User: How can a small protein grip a site made of a strand edge, a hydrophobic patch of helix and loops rich in glycine and proline? The target is an acyl-CoA thioester hydrolase from Actinomycetota.

Target sequence: MGSRAVVVLPVRWSDVDLFGHVNNAAFLRFLDDARFAAFPGMGVDDAGEISESVLVVVKHEIDYLAPVRFTSEPLAVEVWVSRVGTSSVDFGYEIGAVAADGPGGDGPMGAGVGTDGTDAEARPGAGGPAATPFLRALSRMVQIDRSTGRPRPFDDAQREVFAAHTDEPPPLRGW

Starting 65-residue minibinder: MPIFFRVTLGDISYVQYERELRAYVLEDGEWRFVASVESSVDEEDHAKAMRELRRKVEEYRRRRR

Predicted starting complex, target first:
């Protein structure tokens, strides 16, 4: 319950092909950006120094469910953990249109949104993908020891973060 | 000031701007501003800012009585 993160990302003109749709390859960047935004610190330790380990992607499975036309509207990426192994983790994703508003939108003057609670843009509990998704995906990542280049088990702190965001895998189609 | 991305985790939302990351919590149907820290979209800066804001959100929630 609340284990999935929702990342709202802009679509840039460089993401769009000559036919006016978001390029299929651009979605790999949206997956990366969403994972980075929601699960920062996979490459740095608690002190903010570069970690001795890094997560690297070893596999993507992607269902392209509907084309995305270029508009000025952002995309909503739902991202979560679907499986945790000893040194590997699977991330699930679902991409759609933004269903509802969230907080923010301006600089420090707009920062009062939460303090006075009157900003209509700060609607509760919504912001996930629309009911009809554009894409579903899984990514498998492996934690690698930077010095040896070999797989490195997750520690307890990492496992605690993953457990807090674990949910069922997305319903991808088989071949 | 444009939003670079927004991350919502249940009742907590983090909004990344060019040089600032802001944290909001959902209370009584409204998003309430908790804190902000200096940040950028650089991976190291964002990660550091998220750790600091997570701590501030936890502290904020402990003090609400």
């Amino acid at each position: 319950m609340g284990s999935r993160a929702v990342v709202v990302l802009p679509v840039r003109w460089s993401d769009v092909d000559l036919f006016g749709h978001v390029n299929n390859a651009a979605f790999l960047r949206f997956l990366d950006d969403a994972r980075f935004a929601a699960f920062p610190g996979m490459g740095v330790d608690d002190a903010g120094e570069i970690s001795e380990s890094v997560l690297v992607v070893v596999k993507h499975e992607i269902d392209y469910l509907a084309p995305v036309r270029f508009t000025s509207e952002p995309l909503a990426v739902e991202v979560w953990v679907s499986r945790v192994g000893t040194s590997s983790v699977d991330f699930g994703y679902e991409i759609g249109a933004v269903a509802a508003d969230g907080p923010g939108g301006d600089g420090p003057m707009g920062a009062g949104v939460g303090t006075d609670g009157t900003d209509a843009e700060a609607r509760p509990g919504a912001g996930g993908p629309a009911a009809t998704p554009f894409l579903r995906a899984l990514s498998r990542m492996v934690q690698i020891d930077r010095s040896t280049g070999r797989p490195r088990p997750f520690d307890d702190a990492q496992r605690e973060v993953f457990a807090a965001h674990t949910d069922e895998p997305p319903p991808l189609r088989g071949w | 000031m444009p939003i670079f991305f927004r991350v919502t985790l249940g009742d907590i939302s983090y909004v990344q701007y060019e040089r600032e990351l802001r944290a909001y919590v959902l209370e009584d149907g409204e998003w309430r501003f908790v804190a902000s820290v200096e940040s950028s979209v650089d991976e190291e800066d964002h990660a550091k800012a998220m750790r600091e804001l997570r701590r501030k959100v936890e502290e904020y929630r402990r003090r609400r009585r």

Expert: Such a site mostly offers backbone hydrogen bonds and nonpolar surface. The binder's first strand pairs with target Val6 and Val8, its helix meets target Phe36 and Pro40, and its sheet supports a long target loop. All structures and binding effects here are predictions, not experimental findings.

User: Say what changing binder valine 15 to isoleucine and arginine 51 to glutamate does to the interaction.

Expert: Nothing notable; the predicted interaction holds. The binder shifts, and position 15 trades target Pro103 and Gly104 for Arg123 and Pro124. Position 51 loses its hydrogen bond to target Asp46. The starting design remains the current lead.

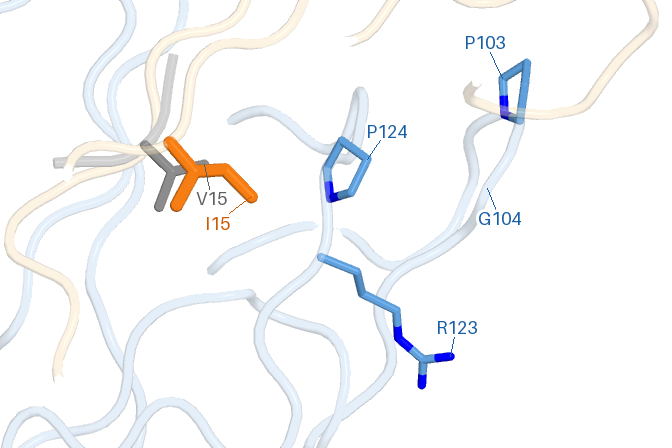
Valine 15 to isoleucine, old side chain gray and new orange, with target Pro103, Gly104, Arg123 and Pro124 in blue. These views use one predicted model apiece and draw its polar contacts as dashes; some don't hold up in repeat predictions, and the text doesn't count them.

User: Does the mutant with isoleucine 3 to valine and arginine 6 to isoleucine show enhanced affinity?

Expert: Yes, predicted affinity is enhanced, making this the current lead. Position 3 moves from target Gly104 and Gly105 to Ala122, while position 6 keeps its backbone bond to target Val8. The shifted binder gathers its Val15, Tyr24 and Trp31 around target Pro124, nonpolar packing that may explain the gain.

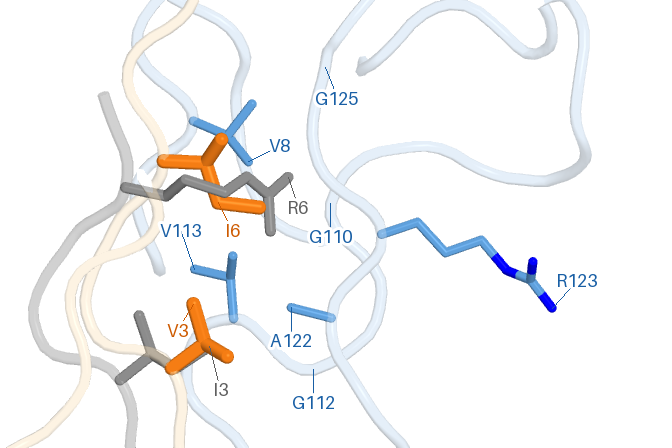
Arginine 6 to isoleucine and isoleucine 3 to valine, with target Val8, Val113 and Ala122.

User: Evaluate serine 13 to alanine with glutamate 43 to proline.

Expert: Predicted affinity decreases. Alanine still touches target Pro124 but lacks the hydroxyl that bonds to the backbone of target Gly125. Proline retains contact with target Phe36, though it may disturb the binder's helix.

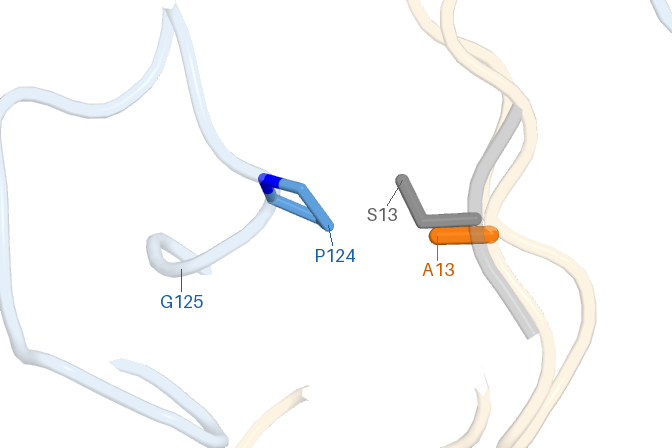
Serine 13 to alanine, with target Pro124 and Gly125.

User: What do isoleucine 6 to tryptophan, tyrosine 24 to methionine and alanine 47 to tryptophan do?

Expert: They greatly loosen the predicted interaction. The original residues meet target Val8, Pro124 and Pro40, respectively. Two bulky indoles may not fit, but the mutant cannot be placed reliably, so that is conjecture.

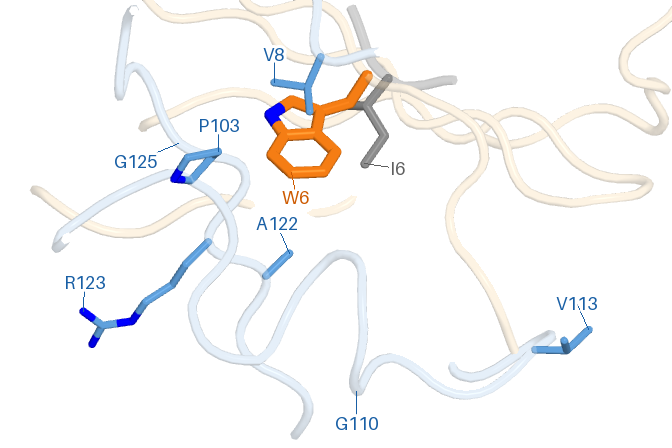
Isoleucine 6 to tryptophan, with target Val8, Gly110 and Val113.

User: Does isoleucine 6 to methionine with arginine 51 to serine enhance affinity?

Expert: No, computed affinity is diminished. Methionine adds contacts with target Gly110, Arg123 and Pro124, while serine gives up glancing ones around target Asp46. Methionine's flexibility may carry a cost, but the contacts leave the cause unclear.

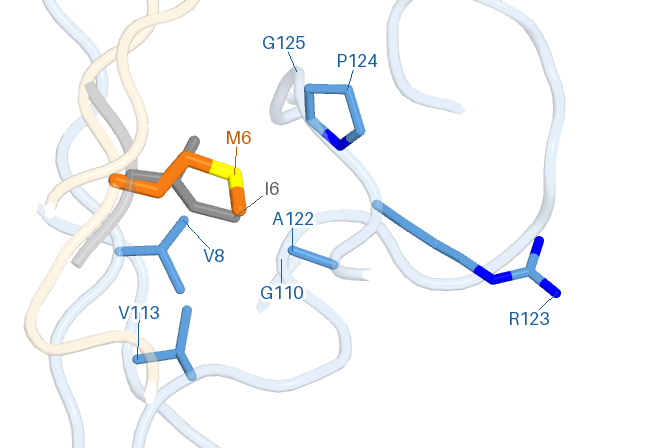
Isoleucine 6 to methionine, with target Val8, Gly110, Arg123 and Pro124.

User: Evaluate methionine 1 to glycine, proline 2 to lysine and histidine 46 to tyrosine.

Expert: Predicted affinity increases greatly, and all three replacements enter the current lead. Like histidine, tyrosine bonds to the backbone of target Ala37 and touches Pro40, but its larger ring also reaches target Phe36, as binder Phe5 now does. Binder Thr8 gains a hydrogen bond to target Ala126. Binder Gly1 makes no lasting contact and Lys2 only grazes the long target loop, so the aromatic cluster is the likeliest cause, though it is not isolated.

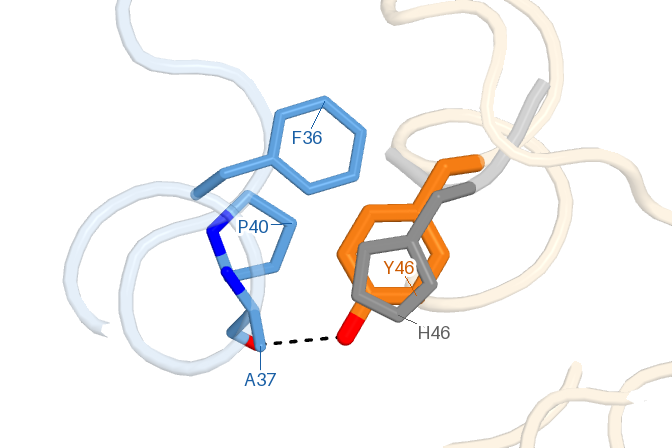
Histidine 46 to tyrosine, with target Phe36, Ala37 and Pro40.

User: Say what threonine 8 to phenylalanine with tyrosine 46 to valine does.

Expert: It loosens the modelled interaction sharply. Phenylalanine loses threonine's hydrogen bond to target Ala126 and meets target Val8, Pro108 and Met109 as the binder shifts. Valine still touches target Phe36 and Pro40 but loses Ala37. Both missing hydroxyls may matter.

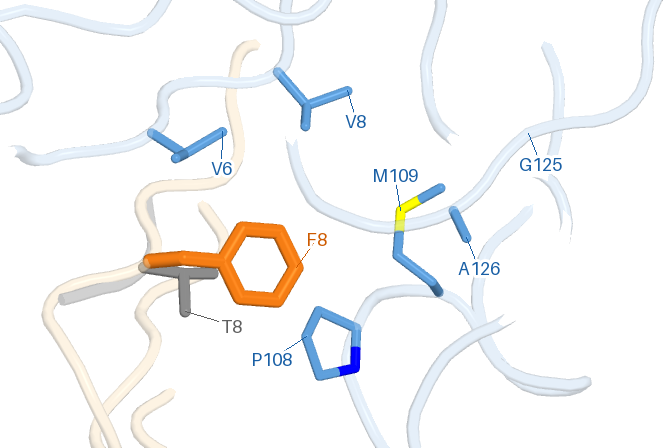
Threonine 8 to phenylalanine, with target Val8, Pro108, Met109 and Ala126.

User: Is affinity enhanced by phenylalanine 4 to tyrosine, isoleucine 6 to serine and valine 7 to alanine?

Expert: No, it is predicted to fall. Position 4 stays peripheral, serine loses target Gly110 and Val113, and alanine loses target Val7 and Ala38. The smaller side chains probably bury too little nonpolar surface.

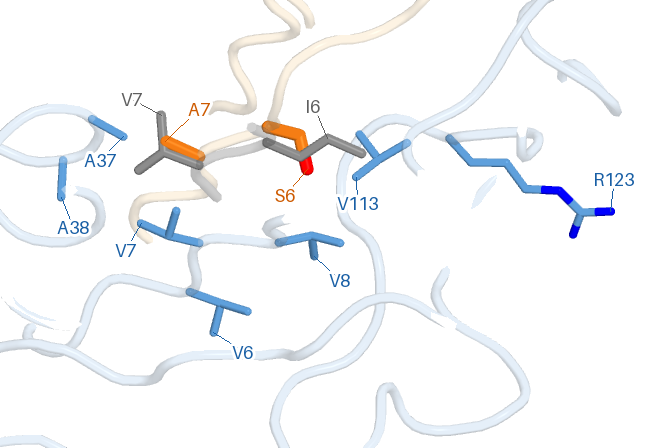
Isoleucine 6 to serine and valine 7 to alanine, with target Val7, Ala38 and Val113.

User: Evaluate glutamate 43 to tyrosine with glutamate 44 to valine.

Expert: There is no discernible effect on predicted affinity, so neither is kept. Tyrosine preserves contact with target Phe36 without glutamate's bond to target Gly43, and position 44 still only skims the target.

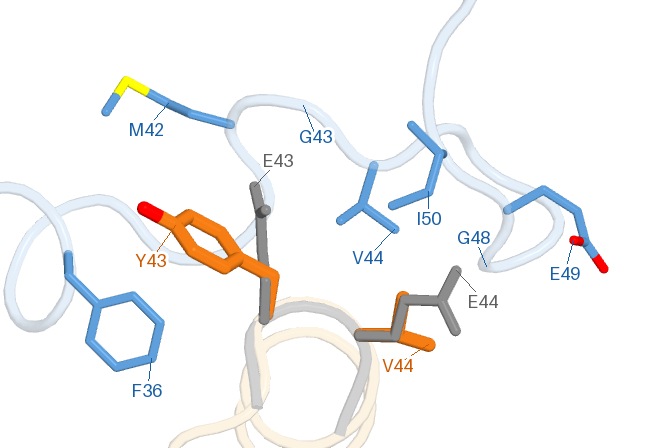
Glutamate 43 to tyrosine and glutamate 44 to valine, with target Phe36, Gly43 and Val44.

User: What does tyrosine 46 to leucine with alanine 47 to glutamine do?

Expert: It loosens the predicted interaction greatly. Leucine merely brushes the patch that tyrosine covers and loses the bond to target Ala37. Glutamine adds hydrogen bonds to the backbone of target Pro40 and Val44, apparently without compensating.

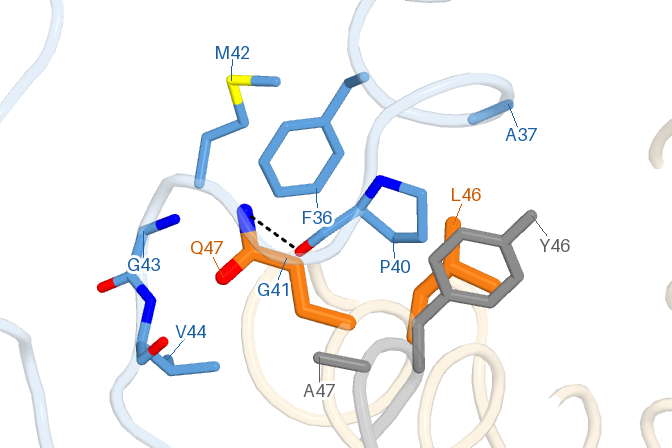
Alanine 47 to glutamine and tyrosine 46 to leucine, with target Phe36, Ala37, Pro40 and Val44.

User: Does threonine 8 to serine with tyrosine 46 to isoleucine improve on the current lead?

Expert: No, expected affinity is much diminished. Serine keeps threonine's hydrogen bonds, though not its packing against target Gly125. Isoleucine touches only target Phe36, leaving Ala37 and Pro40. With position 8 changed so mildly, suspicion falls on the missing tyrosine.

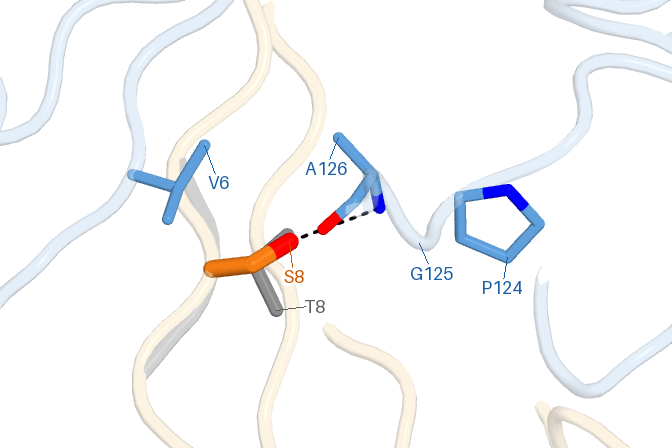
Threonine 8 to serine, with target Val6, Gly125 and Ala126.

User: Evaluate isoleucine 6 to asparagine, valine 41 to leucine and arginine 54 to tyrosine.

Expert: Computed affinity decreases. Asparagine maintains strand pairing but loses target Gly110 and Val113, and binder Val3 and Thr8 lose hydrogen bonds to the same loop. Positions 41 and 54 are marginal, suggesting that the polar amide supports this loop poorly.

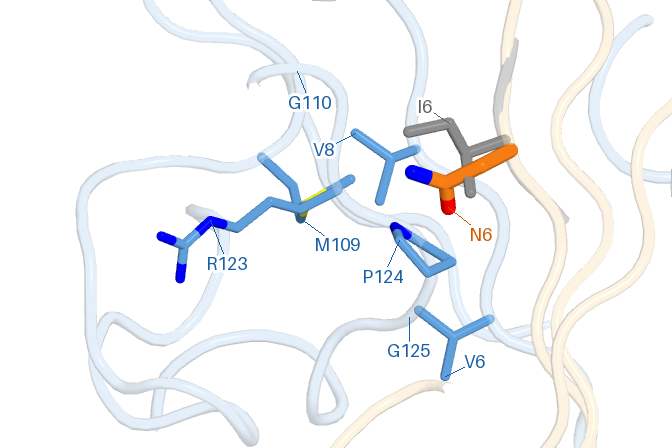
Isoleucine 6 to asparagine, with target Val8 and Gly110.

User: Say what phenylalanine 5 to histidine with isoleucine 6 to leucine does.

Expert: It loosens the predicted interaction. The smaller, more polar histidine keeps target Ala37 but loses Phe36. Leucine lies against target Val8 and Pro124 instead of Gly110 and Val113, so shape may matter alongside hydrophobicity.

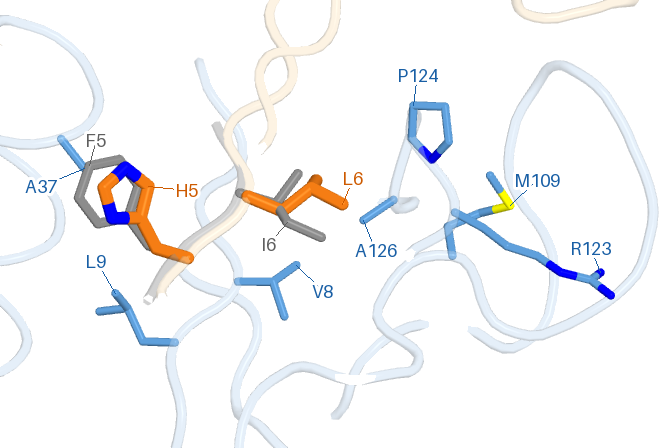
Isoleucine 6 to leucine and phenylalanine 5 to histidine, with target Val8, Ala37 and Pro124.

User: Do isoleucine 6 to tyrosine, threonine 8 to leucine and valine 41 to methionine enhance affinity?

Expert: No, modelled affinity is diminished. Tyrosine exchanges target Gly110 and Val113 for Val8 and Met109, leucine cannot reproduce threonine's bond to target Ala126, and methionine makes no stable contact. Strand pairing survives, so the altered loop contacts may be responsible.

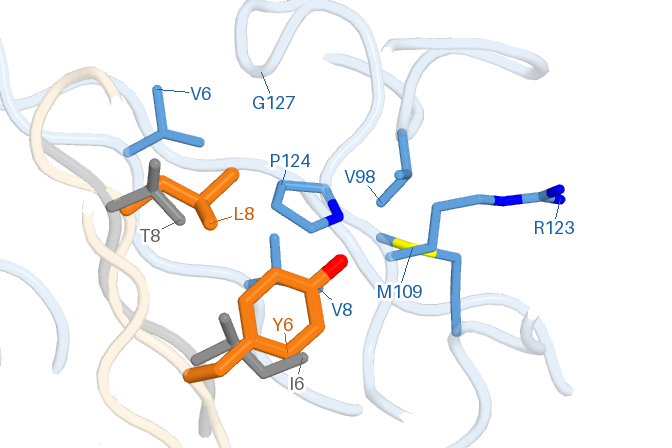
Isoleucine 6 to tyrosine and threonine 8 to leucine, with target Val6, Val8, Met109 and Pro124.

User: Evaluate aspartate 42 to glutamate with glutamate 44 to lysine.

Expert: Predicted affinity shows no discernible change, and the current lead stays. Before and after, position 42 grazes target Phe36 and position 44 grazes target Val44 and Gly48. That uncharged fringe plausibly tolerates even a charge reversal.

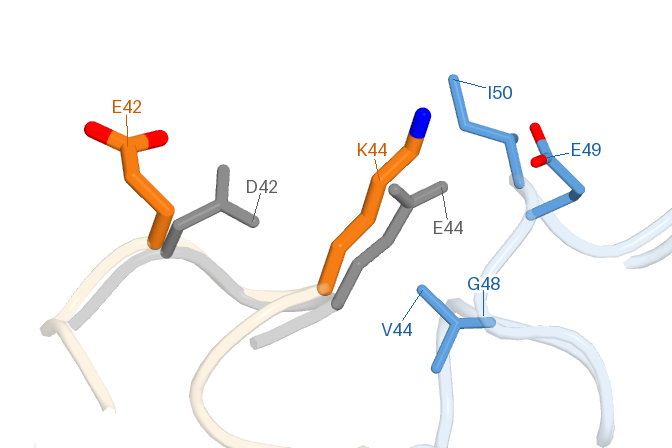
Glutamate 44 to lysine and aspartate 42 to glutamate, with target Val44, Gly48 and Glu49.

User: What do lysine 2 to asparagine, phenylalanine 5 to tyrosine and glutamate 43 to glycine do?

Expert: They loosen the computed interaction. Asparagine gains a bond to the backbone of target Asp116, but tyrosine leaves target Phe36 for Leu9. Glycine loses the bond to target Gly43 and most contact with Phe36, and may also destabilize the binder's helix.

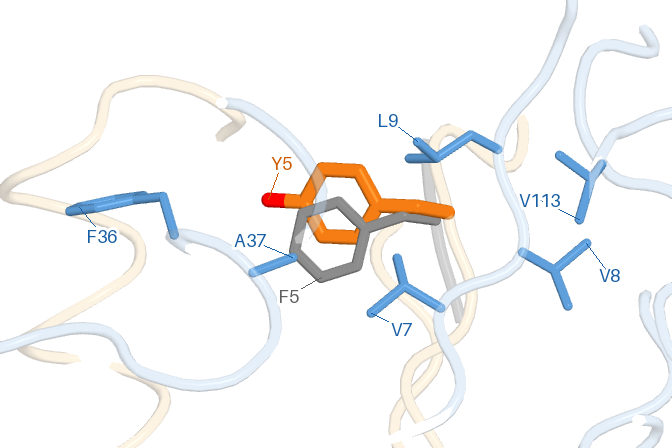
Phenylalanine 5 to tyrosine, with target Leu9, Phe36 and Ala37.

User: Does the mutant with glutamate 43 to arginine and glutamate 44 to valine show enhanced affinity?

Expert: No, predicted affinity is comparable, so it is not carried forward. Arginine forms salt bridges with target Asp32 and Asp33, while valine stays peripheral. Desolvating those charges, or the packing lost by binder Val3, Phe5 and Val7, may offset any benefit.

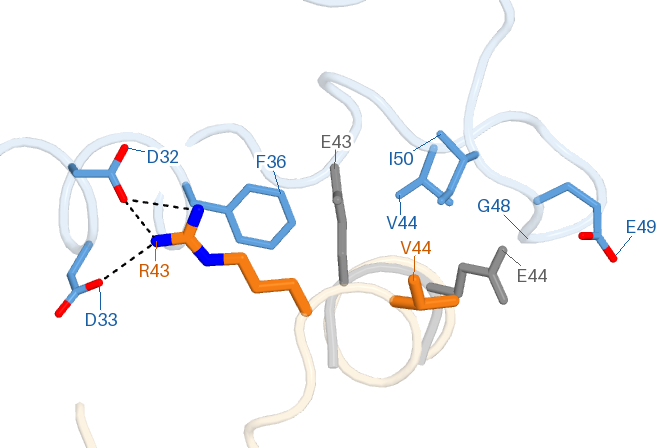
Glutamate 43 to arginine and glutamate 44 to valine, with target Asp32, Asp33 and Phe36.

User: Evaluate phenylalanine 4 to alanine with isoleucine 6 to valine.

Expert: Expected affinity decreases. Valine, just one carbon smaller, no longer reaches target Gly110 and Val113. Position 4 hardly meets the target either way, although its ring could help support the binder's fold.

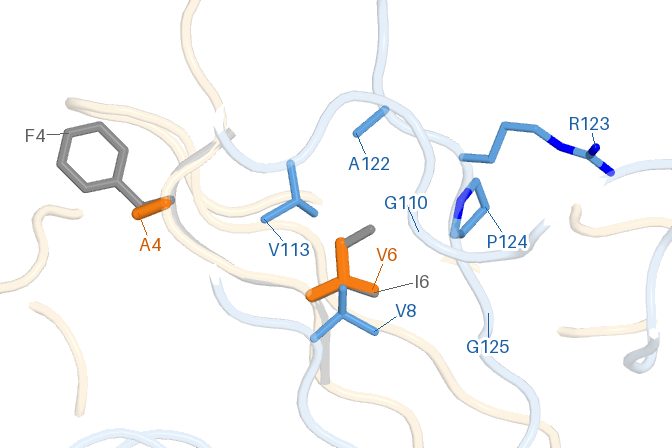
Isoleucine 6 to valine and phenylalanine 4 to alanine, with target Val8, Gly110 and Val113.

User: Say what valine 3 to leucine with phenylalanine 5 to leucine does.

Expert: It greatly loosens the predicted interaction. Position 3 keeps its packing but loses its backbone bond to target Gly114, and position 5 trades target Phe36 for Leu9. Disturbing the loop and helix contacts together may explain the large drop.

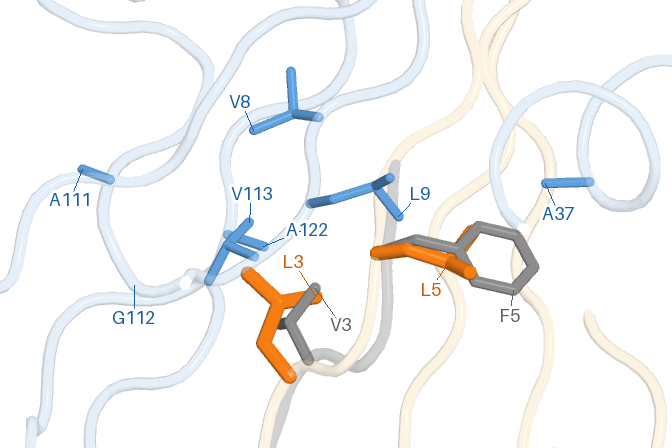
Valine 3 to leucine and phenylalanine 5 to leucine, with target Leu9, Ala37, Val113 and Ala122.

User: Which design is best overall, and what does this target want?

Expert: The best combines methionine 1 to glycine, proline 2 to lysine, isoleucine 3 to valine, arginine 6 to isoleucine and histidine 46 to tyrosine. It is predicted to bind far better than the starting design.

Its sequence: GKVFFIVTLGDISYVQYERELRAYVLEDGEWRFVASVESSVDEEDYAKAMRELRRKVEEYRRRRR

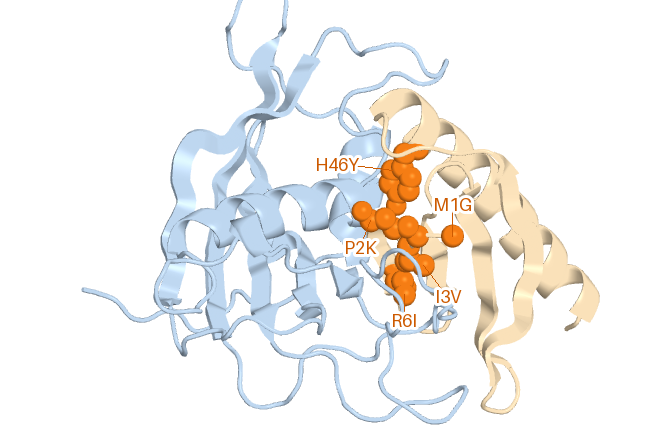
The final complex, target pale blue and binder pale orange, with side chains that differ from the start as orange spheres.

The predictions favor a binder strand that pairs with target Val6 and Val8 while holding the long loop through compact Val3, branched Ile6 and hydroxyl-bearing Thr8. Against the target patch from Phe36 to Pro40, they favor the binder's nonpolar Phe5 and Val7 and especially Tyr46, which supplies both a ring and a hydrogen bond. Binder Ser13, Val15, Tyr24 and Trp31 cradle target Pro124.

They disfavor aliphatic residues at binder position 46, departures from Phe5 or Ile6, bulk at position 8, and possibly proline or glycine at 43, although replacements always come in groups, so individual blame is inferred. Changing charge at binder positions 43 and 44 brings no predicted gain, even when salt bridges form.